# A helical minibinder against a Desulfovibrionaceae regulator

A tyrosine on a helix near the target's N-terminus offered both a ring for packing and a hydroxyl for hydrogen bonding. The target, a putative transcriptional regulator from Desulfovibrionaceae, also carried a long, leucine-rich C-terminal helix.

Target sequence: MTDEQLYKIGEVARLLDVNSSVLRYWETEFPRLTPVRTEGGQRLYTPAHLVLLKEIKRLLYDEKRTIQGARQALEAQFPAQPGSTELTSPPGLHQTDPHRDLLLEITAELRAIRRLLEDE

Starting minibinder: DDDDDDDDDDRSREIALLIEIIEPMIPEIEALVKRKKRKAGDDARRELLEAVEARLDEIQETVADIKSS

Predicted starting complex, target first:
């Protein structure tokens, strides 16, 4: 899937109900939000960026975390890998590994269970 | 792009790292569940915590199957 839907900063601002100046500020505080730029310099956001932005909004506005706290929580939920040069090349795996997929799902479930228990 | 044919080594290493992350979380969460079960004041809370224990047992069994395969 190489034709991702891209969103302009104004569309993202409307979708998230935040000012575009807030989005530009978040870009400086969260390196994973670096947008794709057009030749005219317009910011374009991918669906992966939208997932991150929605989570950032939730952490800051609903959970009332600081920027630093939101960054730490985001890294715990969506671990980033250094070296973002593999965005266009999938792992080249000729089939998915069901054991790896299961272990990743289990990790996410255990983190969710721990958070649920700690919130009570 | 990929310069090396370390496919078998990379996959085994990734699976081993994931298991190393998961294995200590299971007993940590079990201890938390047991502590909360002793403090549970009603049947609904206790039933929820028992459901969490059952899920942890399933997870542990799945990890053991992966380790032995």
């Amino acid at each position: 899937m190489t034709d991702e839907q891209l969103y302009k900063i104004g569309e993202v601002a409307r979708l998230l109900d935040v000012n575009s100046s807030v989005l530009r500020y978040w870009e400086t505080e969260f390196p994973r939000l670096t947008p794709v730029r057009t030749e005219g310099g317009q910011r374009l956001y991918t669906p992966a960026h939208l997932v991150l932005l929605k989570e950032i909004k939730r952490l800051l506005y609903d959970e009332k975390r600081t920027i630093q706290g939101a960054r730490q929580a985001l890294e715990a939920q969506f671990p980033a890998q250094p070296g973002s040069t593999e965005l266009t090349s999938p792992p080249g795996l000729h089939q998915t590994d069901p054991h790896r997929d299961l272990l990743l799902e289990i990790t996410a479930e255990l983190r969710a269970i721990r958070r649920l228990l700690e919130d009570e | 792009d990929d310069d090396d044919d370390d496919d078998d080594d990379d996959r085994s290493r990734e699976i081993a790292l994931l298991i190393e992350i998961i294995e200590p979380m299971i007993p940590e969460i079990e201890a938390l569940v047991k502590r909360k079960k002793r403090k549970a004041g009603d049947d609904a809370r206790r039933e929820l915590l028992e459901a969490v224990e059952a899920r942890l047992d399933e997870i542990q069994e799945t990890v053991a199957d992966i380790k032995s395969s």

Every structure and outcome here was predicted by computer, and nothing was measured at the bench. Each variant was made by editing the incumbent, the best binder so far, and was compared with it.

## The target's C-terminal helix and its surroundings

The first variant combined four edits: aspartate 6 to serine, isoleucine 22 to alanine and isoleucine 29 to leucine in binder helix 1, and isoleucine 59 to leucine in helix 2. The starting design had no reliable placement from which to read contacts. The variant ranked far better and became the incumbent.

Binder Leu29 lay against target Leu110 and Arg114, and binder Leu59 against target Ile106, Glu109 and Leu110. The new Ala22 only grazed target Thr107 and Leu110, while binder Ser6 found no lasting partner. The leucines plausibly suited this largely nonpolar stripe, but no edit could be credited alone.

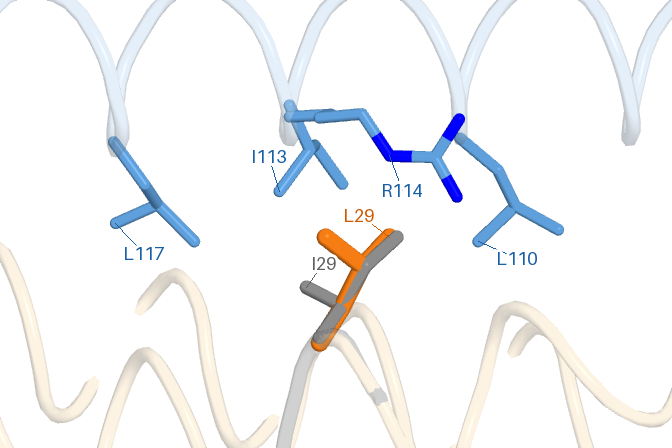
Isoleucine 29 to leucine near target Leu110, Ile113, Arg114 and Leu117, with the old side chain overlaid in gray, the new one in orange and target residues in blue. Each close-up shows one of several predicted models, with close polar atoms joined by dashes; the text goes by what most predictions agree on, which may be fewer bonds.

Valine 52 to isoleucine enlarged a helix 2 residue that rested on target Tyr25. Predicted binding was reduced, and valine stayed. Binder Ile52 met target Ile113 instead, and the distant salt bridge from binder Arg11 to target Asp97 disappeared. The added carbon may have nudged the binder out of register.

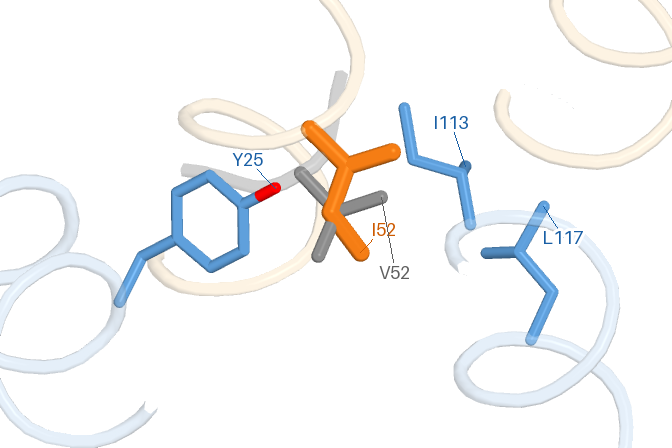
Valine 52 to isoleucine, with target Tyr25, Ile113 and Leu117.

Leucine 59 to asparagine changed the side chain lying against target Ile106, Glu109 and Leu110. The variant ranked far worse and was dropped. It could not be placed reliably, probably because an amide is costly to bury among hydrocarbon groups that offer it no hydrogen bonds.

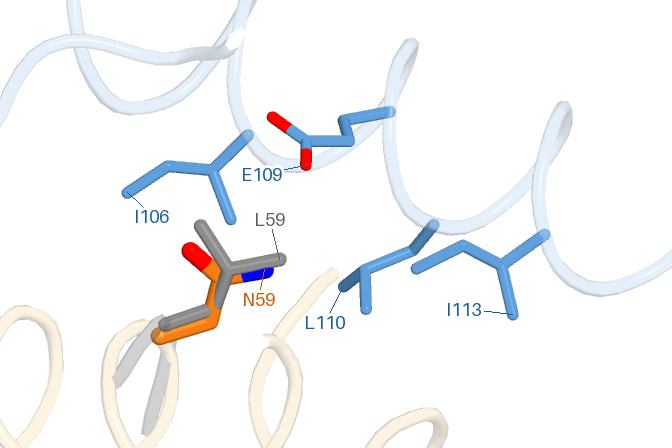
Leucine 59 to asparagine, overlaid on the earlier pose beside target Ile106, Glu109, Leu110 and Ile113.

Lysine 36 to arginine altered a helix 1 residue that touched target Leu117 and Glu120 and hydrogen-bonded to the Leu117 backbone. Predicted binding was essentially unchanged, so lysine remained. Arginine kept the hydrogen bond and formed a salt bridge with target Glu120, but stopped packing against Leu117. These changes may have offset each other.

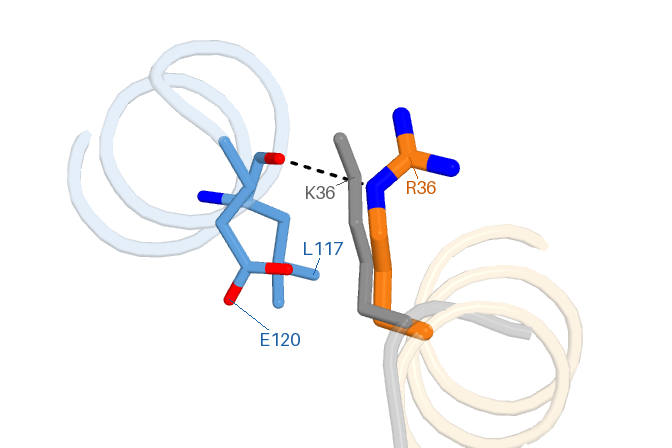
Lysine 36 to arginine, with target Leu117 and Glu120.

## Around target Arg100, Lys64 and Leu110

Glutamate 14 to methionine replaced a helix 1 residue that lay along target Arg100 and paired with its charge. The modelled interaction got weaker, and the edit was discarded. Methionine still touched the arginine but could not form the salt bridge, a likely cost. Farther away, binder Glu47 lost its bridge to target Arg24, and packing on target Tyr25 thinned, although new contacts appeared along the target's C-terminal helix.

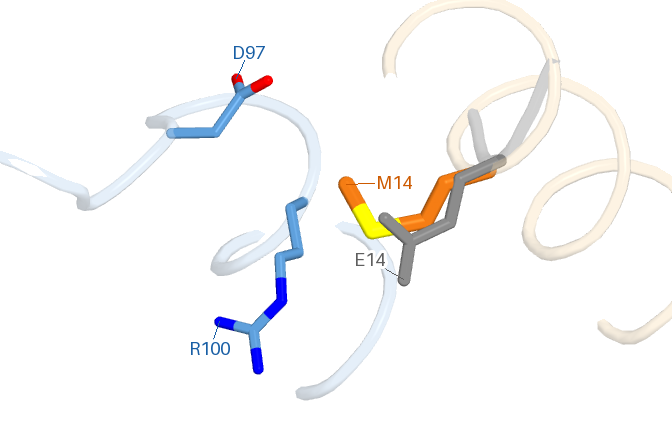
Glutamate 14 to methionine, with the old binder overlaid, near target Asp97 and Arg100.

The next variant joined glutamate 14 to leucine, methionine 25 to isoleucine, leucine 48 to isoleucine and leucine 59 to valine in one design. On the target, the old residues had touched, respectively, Arg100; Leu110 and Arg111; Tyr25; and Ile106, Glu109 and Leu110. It was predicted to bind far worse and was set aside. No dependable pose emerged. Losing a charge while adding three beta-branched side chains, which fork close to the backbone, may have spoiled the fit, but the effects were inseparable.

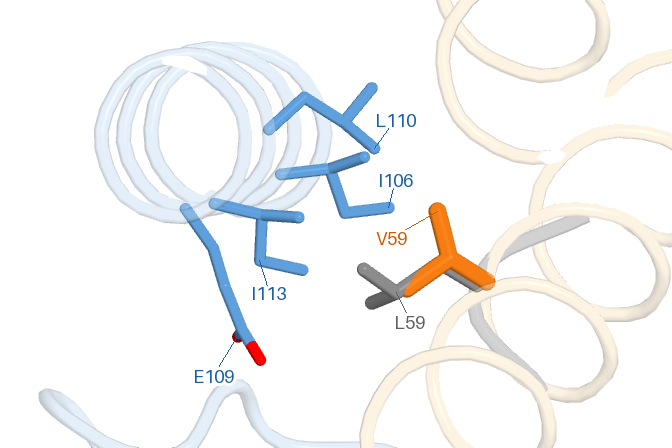
Leucine 59 to valine, overlaid on the earlier pose beside target Ile106, Glu109, Leu110 and Ile113.

Aspartate 65 to glutamate lengthened a helix 2 side chain that formed a salt bridge with target Lys64. This ranked worse, leaving the incumbent in place. Binder Glu65 held no consistent contact, and binder Glu58 came away from target Tyr61. Since the charge was the same, reach and geometry seemed to matter.

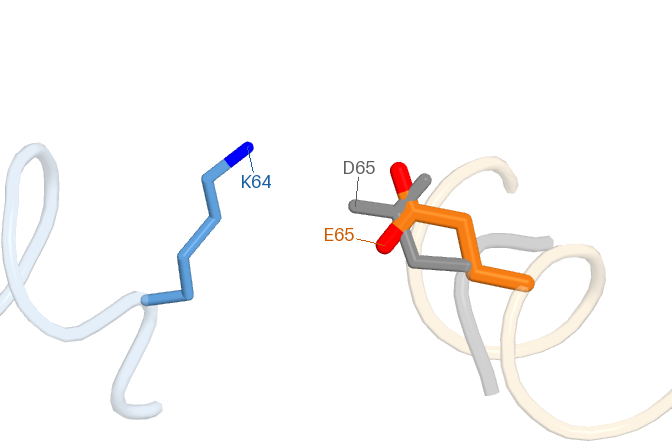
Aspartate 65 to glutamate, with target Lys64.

Glutamate 61 to tyrosine put a ring where helix 2 had only brushed target Lys64. Predicted binding fell, and glutamate was retained. The tyrosine found no stable partner, while binder Arg11, Arg55 and Glu58 lost their respective contacts with target Asp97, the Arg65 backbone and Tyr61. Added bulk or lost charge may have shifted the pose.

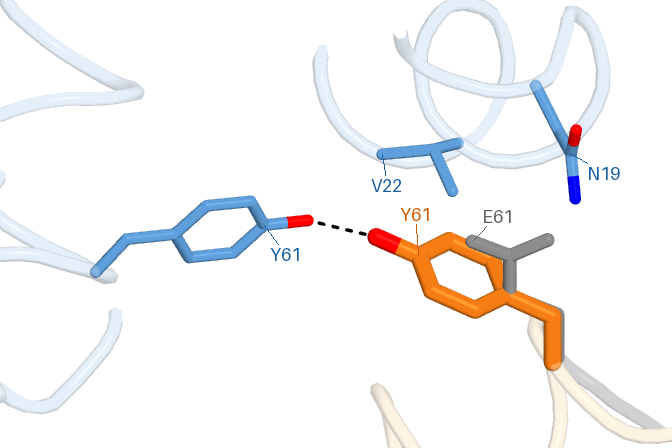
Glutamate 61 to tyrosine, with the old binder overlaid, near target Asn19, Val22 and Tyr61.

Four edits then came together: leucine 18 to phenylalanine, alanine 51 to lysine, leucine 59 to proline and aspartate 65 to serine. Binder Leu18 had met target Arg100, Leu103 and Leu104, and binder Ala51 had nestled against target Ser21, Val22 and Tyr25. The other two had held the target's Ile106 patch and Lys64. The variant ranked far worse and was rejected, with no trustworthy pose to inspect. Proline, which disrupts helices, was one suspect, and crowding by the larger side chains was another.

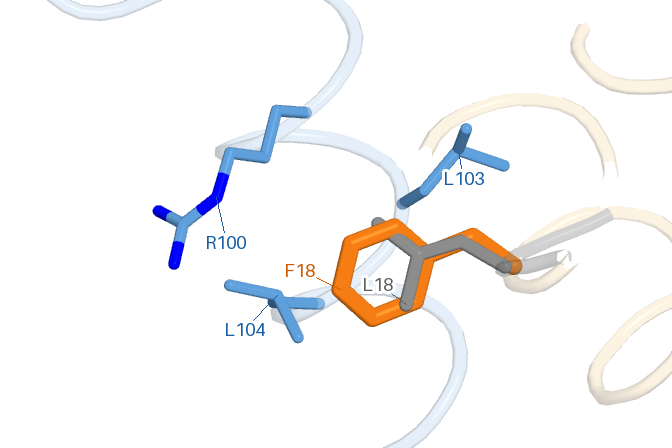
Leucine 18 to phenylalanine, overlaid on the earlier pose beside target Arg100, Leu103 and Leu104.

Leucine 29 to phenylalanine revisited the contact with target Leu110 and Arg114. The modelled interaction weakened, so leucine stayed. The ring kept both partners, but binder Met25 left target Arg111 and binder Glu28 lost its salt bridge to target Arg114. The wider side chain probably displaced its neighbours.

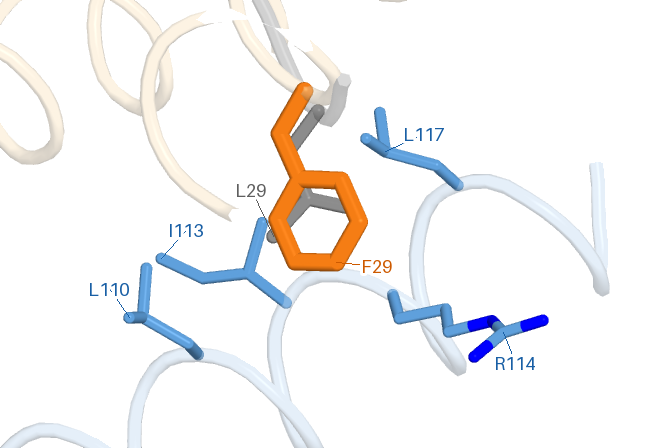
Leucine 29 to phenylalanine, with target Leu110, Ile113, Arg114 and Leu117.

## Target Leu102 and the neighbouring loop

Threonine 62 to isoleucine changed a helix 2 residue seated against target Leu102 and Ile106. Predicted binding improved, and the variant became the incumbent. Isoleucine retained both contacts and also reached target Lys64. Exchanging a hydroxyl for hydrocarbon while keeping the branched shape likely suited this nonpolar patch.

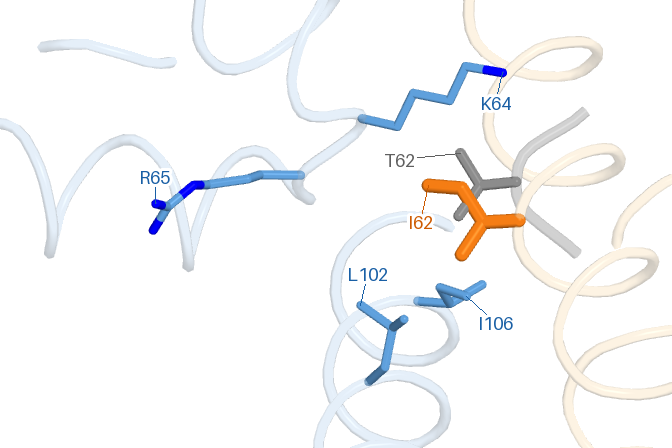
Threonine 62 to isoleucine, with target Lys64, Arg65, Leu102 and Ile106.

One turn along, isoleucine 66 to lysine replaced a side chain covering target His99, Leu102 and Leu103. The modelled interaction got far weaker, and the edit was abandoned. Lysine merely skimmed those residues, presumably because its charged tip favored water over the leucines.

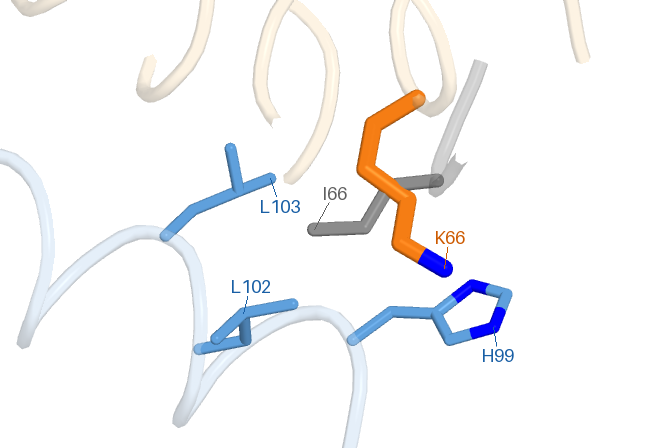
Isoleucine 66 to lysine, with target His99, Leu102 and Leu103.

Another variant carried aspartate 5 to serine and leucine 17 to alanine in helix 1, aspartate 42 to serine in the loop, and glutamate 61 to serine in helix 2. Only binder Glu61 had a steady contact, which in this incumbent was a salt bridge to target Lys64. The variant ranked far worse and was not kept.

That bridge vanished, binder Leu48 and Val52 left target Tyr25, and binder Ala51 left target Val22. Both variants lacking binder Glu61 had now fared worse, suggesting that its charge helped, though the other edits here could have altered the binder's own fold.

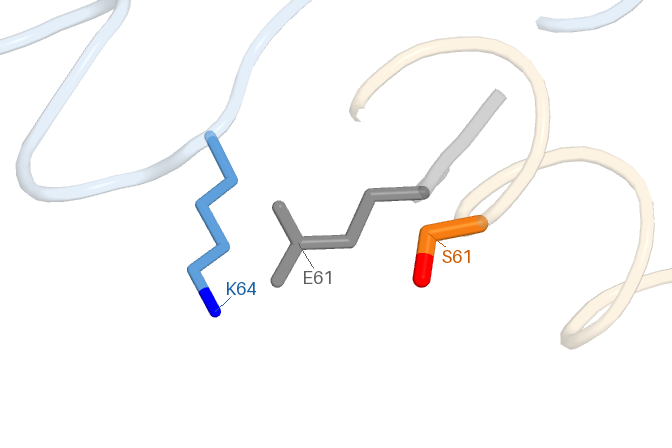
Glutamate 61 to serine, with target Lys64.

## Target Tyr61 and Tyr25

Glutamate 58 to glutamine neutralized a helix 2 residue that leaned on target Tyr61. The variant was predicted to bind better and took over as incumbent. Glutamine touched the same tyrosine, so the contacts did not explain the gain.

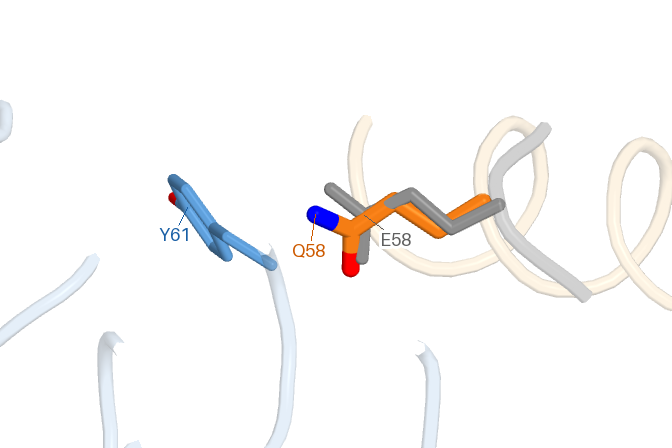
Glutamate 58 to glutamine, with target Tyr61.

Alanine 54 to phenylalanine enlarged a helix 2 residue that had no regular target contact. It ranked better and was carried forward. The new ring settled against target Tyr61, and binder Arg11 formed a salt bridge with target Asp97. Phenylalanine probably spanned a gap that alanine was too short to cross.

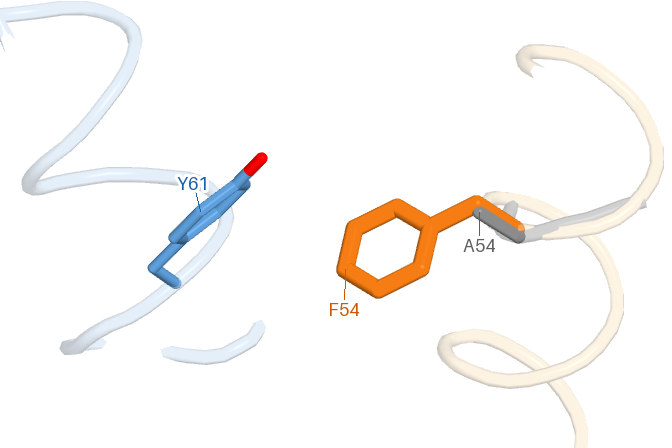
Alanine 54 to phenylalanine, with target Tyr61.

Arginine 55 to asparagine shortened a helix 2 residue that lay on target Tyr25, hydrogen-bonded to the backbone of target Arg65 and formed a salt bridge with target Glu109. Predicted binding was sharply reduced, and arginine stayed. Asparagine touched and hydrogen-bonded to target Tyr25 but reached neither other partner. New contacts at target Leu117 and Glu120 did not compensate. Arginine's length and charge apparently tied separate parts of the target together.

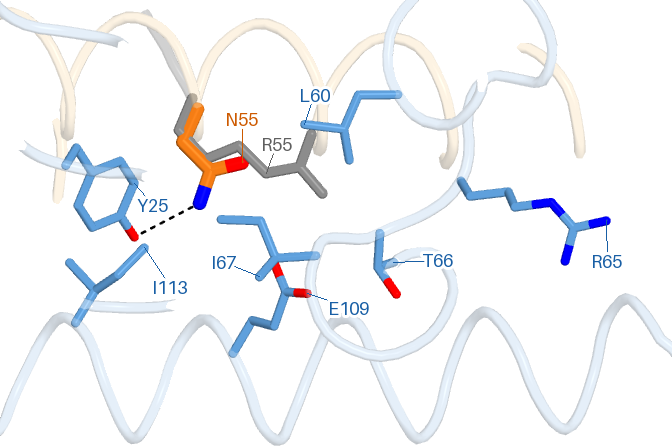
Arginine 55 to asparagine, with target residues including Tyr25, Arg65 and Glu109.

## The whole interface

The best design was the variant that introduced binder Phe54, and it ranked far better than the start. It also carried Ser6, Ala22, Leu29, Gln58, Leu59 and Ile62.

Final sequence: DDDDDSDDDDRSREIALLIEIAEPMIPELEALVKRKKRKAGDDARRELLEAVEFRLDQLQEIVADIKSS

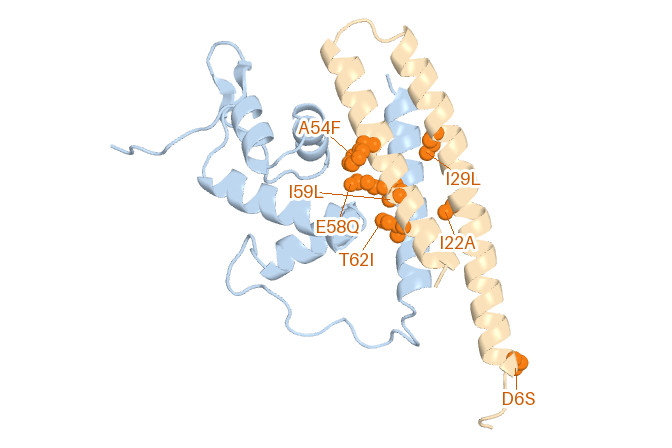
The final complex, with the target pale blue, the binder pale orange and side chains that differ from the start as orange spheres.

The predictions favored aliphatic side chains along the target's C-terminal helix: binder Leu29 and Leu59 around target Leu110, and binder Ile62 and Ile66 around target Leu102. Binder Ile15, Leu18 and Ile19 covered target Leu103, though none was tested alone. At target Tyr25 the predictions preferred the binder's compact Val52 and long, positive Arg55, and at target Tyr61 its aromatic Phe54 and neutral Gln58. Acids were favored opposite target Arg100 (binder Glu14) and target Lys64 (binder Asp65, and probably Glu61).

The edits to avoid, by the same predictions, put polar or charged groups at binder positions 59 and 66, added bulk at 29 or 52, lengthened the acid at 65, or removed the charge at 14 or 55.